User: Which surface of the target does this minibinder cover? The target is the sporulation initiation factor Spo0A C-terminal domain-containing protein from Ruminococcus sp.

Target: MNTTTLITTDETLIQHISETLIELGISQKYKGFNYVKDVIYLWMNTPIESDTYKSILKIVGQKYSIGPMSVNGAIKNALDAAWFCRTVNKNHELFEYLKSNQTFPPLPSEFVVVMTALIRNGNKIE

Starting binder: MSPEKRRMFRIKARLVQAAKDAGASPESVRRFSNLLDTLIPISKNPPLSLEAALDAAAVIAETEKQLKAAKELVKEFQQ

Folding the sequences together gives this model.
């Protein structure tokens, strides 16, 4: 027992993750949308070690009854769609910056790190 | 340039060098540097920038030695 969980706090974080994903142009029609939302939430609430990302993929996979590689692949599919297709609803500076530094979309694990930073810093760049 | 951004740029340079010293491959160093460059303009307030750096190290590191090096360096910057 001992954990004081404020439903408003958890709902606020989940809503903020979802809003940020939408602003970046990640389509809710992809299964990877909800998967990456859950991965980011867990990443922010789990002590970080070398195996943490893979462990989180396993947890999300169990929730959706699929393997962790399928979770990661679905996230990649959602990111690839945003990067290569015209699903971006706004020209978010993050994707434009990434395109100038990389030829290919970010890996799911790298995207999770960037999203975590955006959320923790309160969306300073839009 | 803000003092926070200047501090993060110096921290980035030391983190990249620590990864090299710990034996990170040239490709891992390049990806780490690029990820940190992405994170710098996002980070406004310490110590969240240090958390982002540790997150980056956790997903880029090929070995426990590389991650341990990043953790030790971050401890120095916290005080």
């Amino acid at each position: 027992m001992n954990t004081t969980t404020l439903i408003t706090t958890d709902e606020t974080l989940i809503q903020h993750i979802s809003e940020t994903l939408i602003e970046l142009g990640i389509s809710q029609k992809y299964k990877g949308f909800n998967y990456v939302k859950d991965v980011i939430y867990l990443w922010m609430n789990t002590p970080i070690e070398s195996d943490t990302y893979k462990s989180i993929l396993k947890i999300v996979g169990q929730k959706y009854s699929i393997g962790p590689m399928s979770v990661n692949g679905a996230i990649k599919n959602a990111l690839d769609a945003a990067w290569f297709c015209r699903t971006v609803n706004k020209n978010h500076e993050l994707f434009e910056y990434l395109k100038s530094n990389q030829t290919f979309p970010p890996l799911p694990s790298e995207f999770v790190v960037v999203m975590t930073a955006l959320i923790r810093n309160g969306n300073k760049i839009e | 340039m803000s003092p926070e951004k200047r501090r993060m740029f110096r921290i980035k340079a030391r983190l990249v060098q620590a990864a090299k010293d710990a034996g990170a491959s040239p490709e891992s160093v390049r990806r780490f540097s690029n990820l940190l460059d992405t994170l710098i303009p996002i980070s406004k307030n310490p110590p969240l920038s240090l958390e982002a750096a540790l997150d980056a190290a956790a997903v880029i590191a090929e070995t426990e030695k590389q991650l341990k090096a990043a953790k030790e360096l971050v401890k120095e910057f916290q005080q």

Model: It covers a largely helical face, where the target's nonpolar Trp43, Val113, Val114, Ala117 and Leu118 lie alongside its charged Glu110 and Arg120. The binder's second and third helices present Leu39, Ile42 and Val59 to the nonpolar patch and Arg31, Glu51 and Asp55 to the charges. All structures and outcomes here are computed, not measured.

User: What does the first step, P41W+S43H+L48Q, do to the starting design?

Model: It is predicted to destabilize the complex greatly. Binder Pro41 only grazes target Ile125, whereas the bulky tryptophan hydrogen-bonds to target Asn77 and lies against Phe84 and its neighbors, in a different binding arrangement. Neither other replacement makes a lasting contact. The start remains the running best, against which the next step is judged.

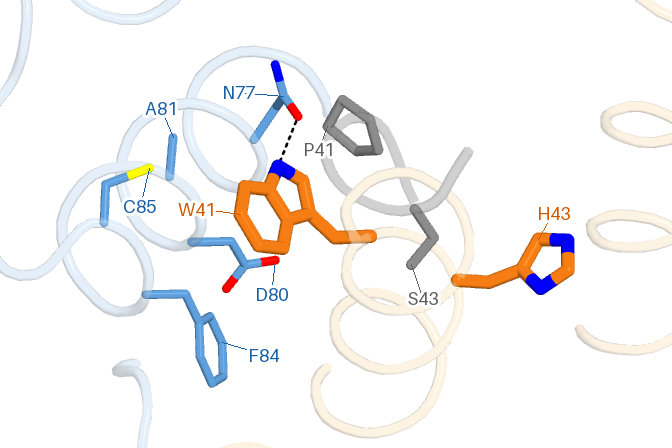
P41W+S43H near target Asn77 and Phe84, with the old binder laid onto the new pose, old side chains gray, new ones orange and target residues blue. Only one of the repeated predictions is pictured each time, with dashes for its possible hydrogen bonds; some don't hold up in repeat predictions, and the text doesn't count them.

User: What about L48Y+D55R+A56T+K71R?

Model: This is computed to be strongly unfavorable. Binder Asp55 forms a salt bridge with target Arg120, and arginine puts a like charge there instead. Repulsion may outweigh the new packing of binder Tyr48 against target Arg120 and Asn121.

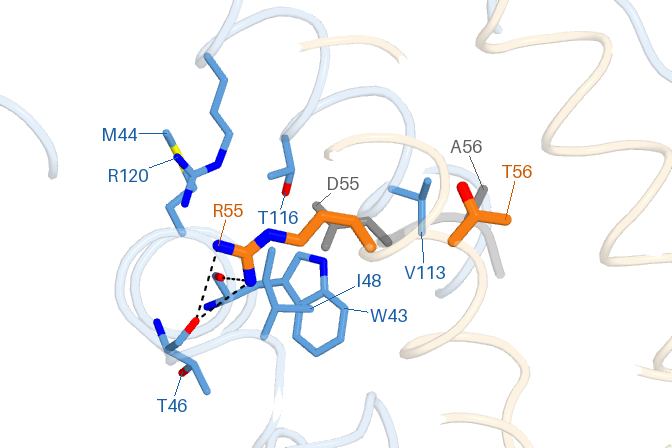
D55R+A56T beside target Trp43, Val113 and Arg120.

User: And K44D+A52L+A56T+K71Y?

Model: Marked destabilization is predicted, with no reliable placement of the binder. Its Ala52 and Ala56 sit close to target Val113, so larger side chains might crowd the interface.

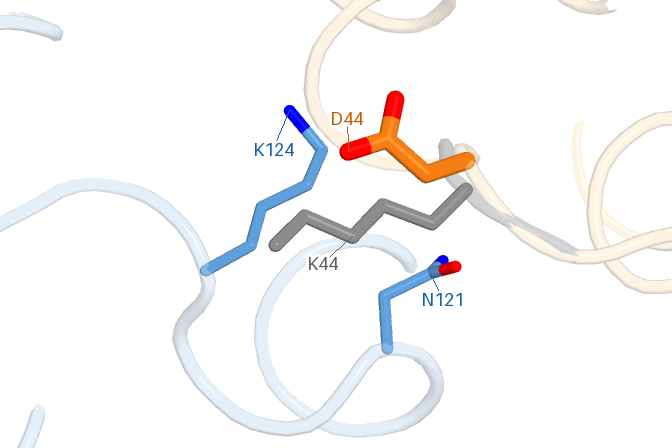
K44D laid onto the earlier pose, near target Asn121 and Lys124.

User: What does T63D do alone?

Model: It is computed to be highly unfavorable. Neither side chain holds a target contact, so direct interactions don't explain this. The binder shifts, and its Leu67 leaves target Glu49 and Ser50 for Thr52.

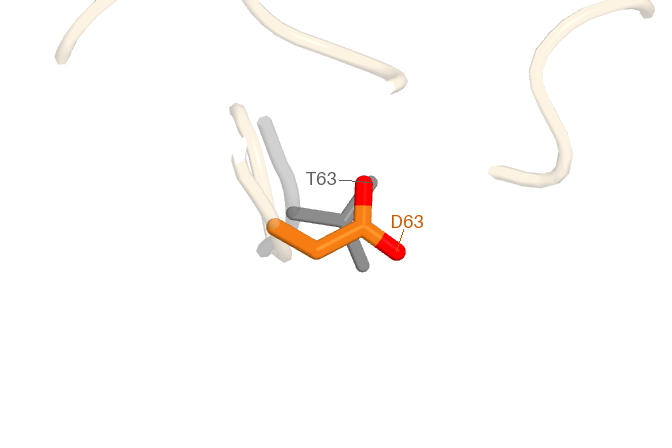
T63D, with the old binder laid onto the new pose.

User: How does R31S+D37P+K44L+E64R fare?

Model: It is predicted to destabilize the complex severely, leaving the geometry uncertain. Serine cannot reproduce binder Arg31's salt bridge to target Glu110, and proline may disrupt the second helix. Either could contribute.

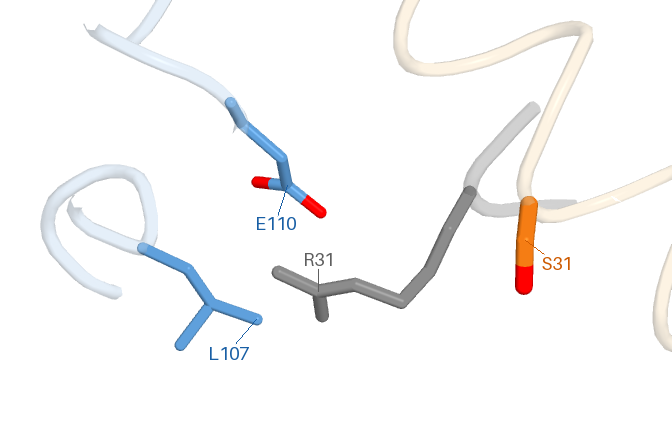
R31S laid onto the earlier pose, beside target Leu107 and Glu110.

User: And L39V+L48I+E51D+E64R?

Model: The set is computed to be very unfavorable, and no dependable arrangement emerges. Shortening binder Leu39 and Glu51 may compromise, respectively, packing on target Val113 and Val114 and the salt bridge to target Arg120.

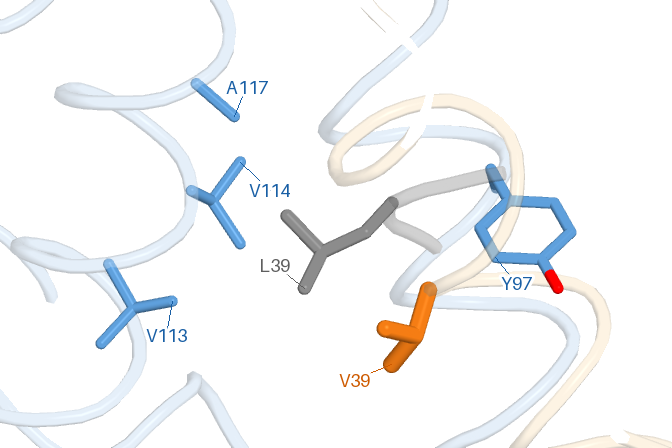
L39V laid onto the earlier pose, near target Val113 and Val114.

User: What happens with D37Q+I60M+K65P?

Model: This step is predicted to stabilize the complex and becomes the running best. The contacts offer little explanation: binder position 37 still brushes target Tyr97, while binder Met60 and Pro65 have no persistent partner.

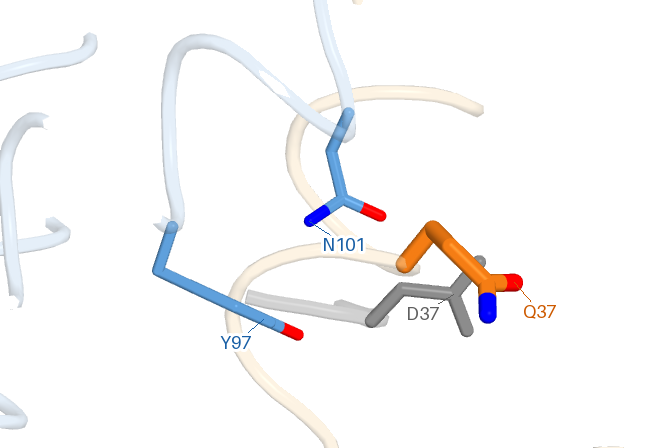
D37Q beside target Tyr97 and Asn101.

User: What about N34Y+D55L+E64Q?

Model: It is computed to be strongly unfavorable. Binder Leu55 packs against target Trp43 and Val113 but cannot supply aspartate's hydrogen bond to Trp43 or salt bridge to Arg120, suggesting that this spot needs polar partners. Binder position 64 also loses its hydrogen bonding to target Ser50.

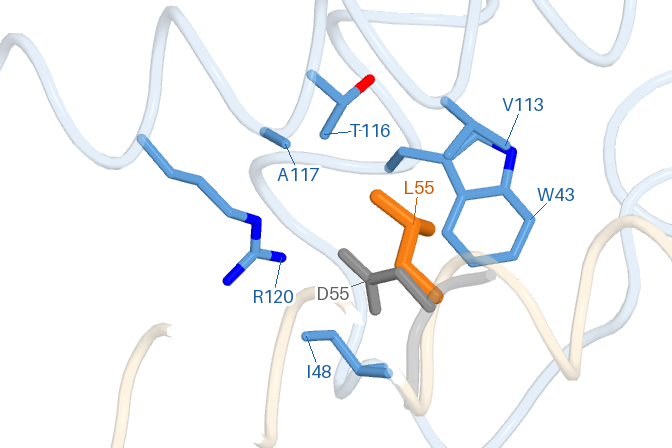
D55L among target Trp43, Ile48, Val113 and Arg120.

User: And K5A+L39F+A58S+L67Y?

Model: A large destabilization is predicted. Binder Phe39 keeps leucine's partners and reaches target Ala117, but the binder shifts: its Ile42 leaves Ala117, and its Pro41 loses a backbone hydrogen bond to target Glu126. The larger ring may displace its neighbors.

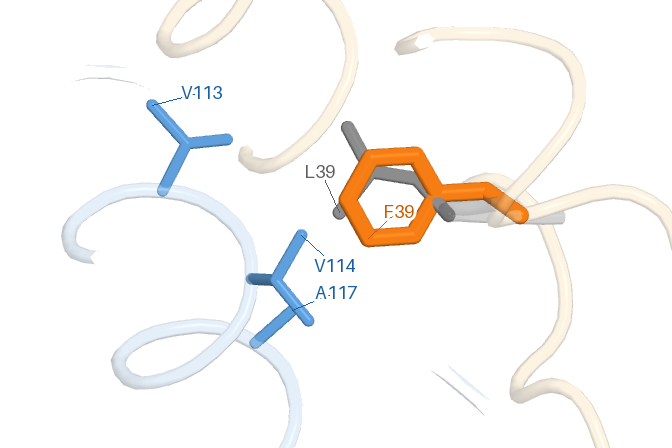
L39F beside target Val113, Val114 and Ala117.

User: What does S49F do?

Model: It is computed to be favorable and joins the running best. Neither serine nor phenylalanine steadily touches the target, and binder Glu51 even loses its salt bridge to target Arg120, so the contacts leave the gain unexplained.

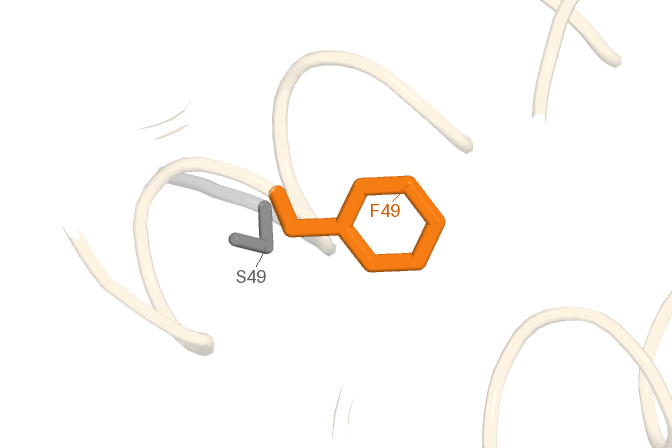
S49F, with no target residue close enough to draw.

User: How about R30L+L35K+L39A+S43A?

Model: These are predicted to destabilize the complex greatly, with no trustworthy bound structure. Alanine would remove much of binder Leu39's nonpolar cover over target Val113 and Val114, one plausible cause.

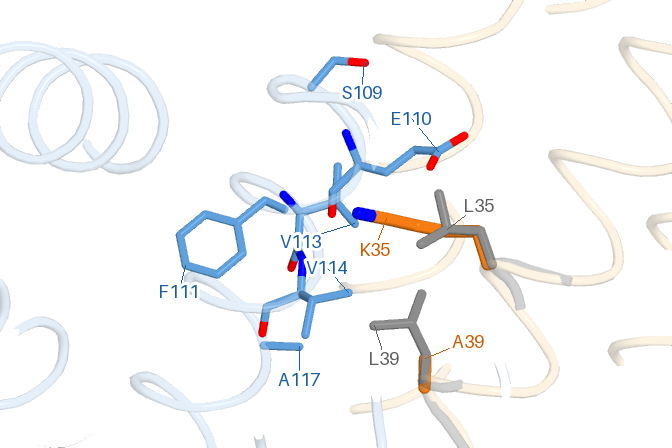
L35K+L39A laid onto the earlier pose, near target Glu110, Val113 and Val114.

User: And R7E+L35T+P46L+K71M?

Model: The combination is computed to be favorable, and all four carry forward. Binder Thr35 touches target Glu110 more lightly than leucine, while binder Arg31 gains packing there and binder Thr38 regains target Val114. The smaller side chain may let its neighbors settle, though its effect is not isolated. The other new residues make no lasting contact, and K71M gives up a salt bridge to target Glu49.

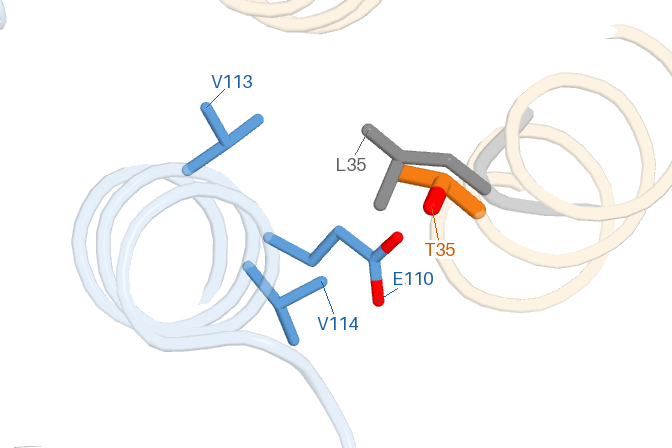
L35T near target Glu110, Val113 and Val114.

User: What does I42V change?

Model: It is computed to be about neutral, so the running best keeps isoleucine. Valine retains target Ala117 and Leu118 but loses Asn121, suggesting that the nonpolar contacts matter more here.

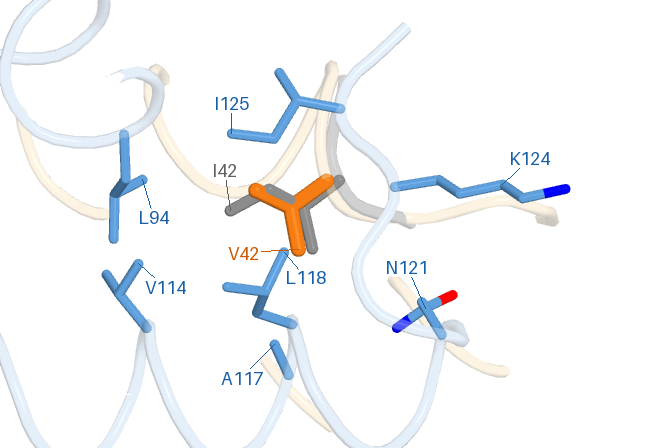
I42V beside target Ala117, Leu118 and Asn121.

User: What about N34L+T38F+E51S+A52V?

Model: This step is predicted to destabilize the complex sharply. Binder Thr38 fits against target Tyr97, Leu98 and Val114, whereas phenylalanine keeps only Val114. Binder Ser51 lacks the salt bridge to target Arg120 that glutamate makes in the running best. Both losses may matter.

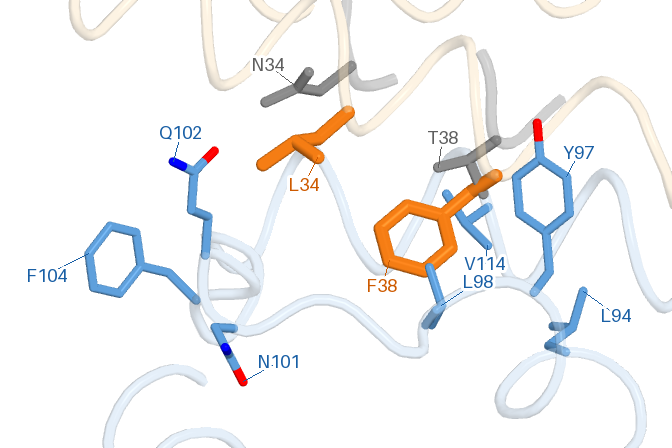
N34L+T38F near target Tyr97, Leu98, Gln102 and Val114.

User: And I42K+A52V+A58L+E62V?

Model: It is computed to be highly unfavorable, and the binder's position is unresolved. Lysine would bring charge against target Ala117 and Leu118, while valine cannot make binder Glu62's side-chain hydrogen bonds to the target backbone from Thr52 to Lys54.

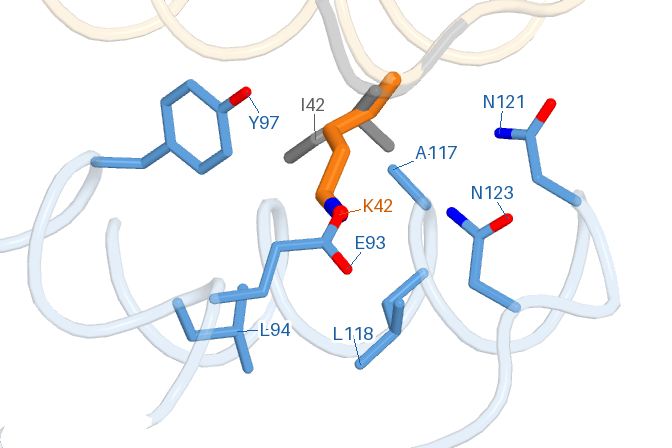
I42K laid onto the earlier pose, near target Tyr97, Ala117 and Leu118.

User: How does L39F+I42H+L54Y+E62Q fare?

Model: It is predicted to destabilize the complex. In a shifted arrangement, binder His42 meets target Tyr97 instead of Ala117 and Leu118, and binder Phe39 only skims the nonpolar patch. Binder Gln62 hydrogen-bonds to the backbone of target Lys54 but no longer to Thr52 or Tyr53. A new hydrogen bond from binder Tyr54 to target Ile48 apparently does not compensate.

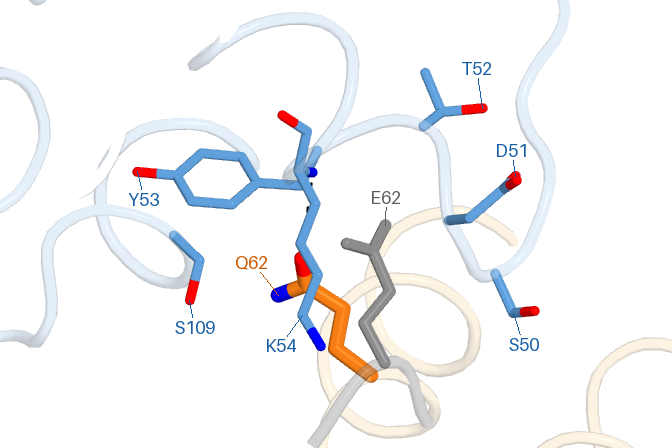
E62Q beside target Asp51, Thr52, Tyr53 and Lys54.

User: Which design is best overall, and what does this target want?

Model: The best carries R7E+L35T+D37Q+P46L+S49F+I60M+K65P+K71M. It is computed to be far more favorable than the start, with a confidently modelled interface.

Final binder: MSPEKREMFRIKARLVQAAKDAGASPESVRRFSNTLQTLIPISKNLPLFLEAALDAAAVMAETEPQLKAAMELVKEFQQ

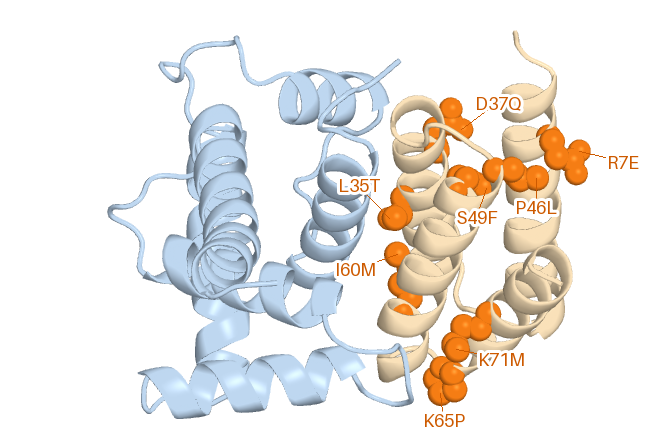
The final complex, with the target pale blue, the binder pale orange and side chains that differ from the start as orange spheres.

The predictions favor modestly sized side chains over the target's Val113, Val114, Ala117 and Leu118: binder Thr38, Leu39, Val59, and isoleucine or valine at 42. Around these they favor polar partners, with binder Arg31 facing target Glu110, binder Glu51 and Asp55 facing target Arg120, and binder Glu62 hydrogen-bonding to the target backbone. Binder Asp55 also engages target Trp43.

They disfavor sets that put bulky rings or charge on the nonpolar patch, shrink binder Leu39 or replace binder Asp55, although grouped replacements leave individual blame uncertain. T63D is disfavored on its own. The predicted gains come mostly from positions with little direct target contact, while the central side chains stay unchanged.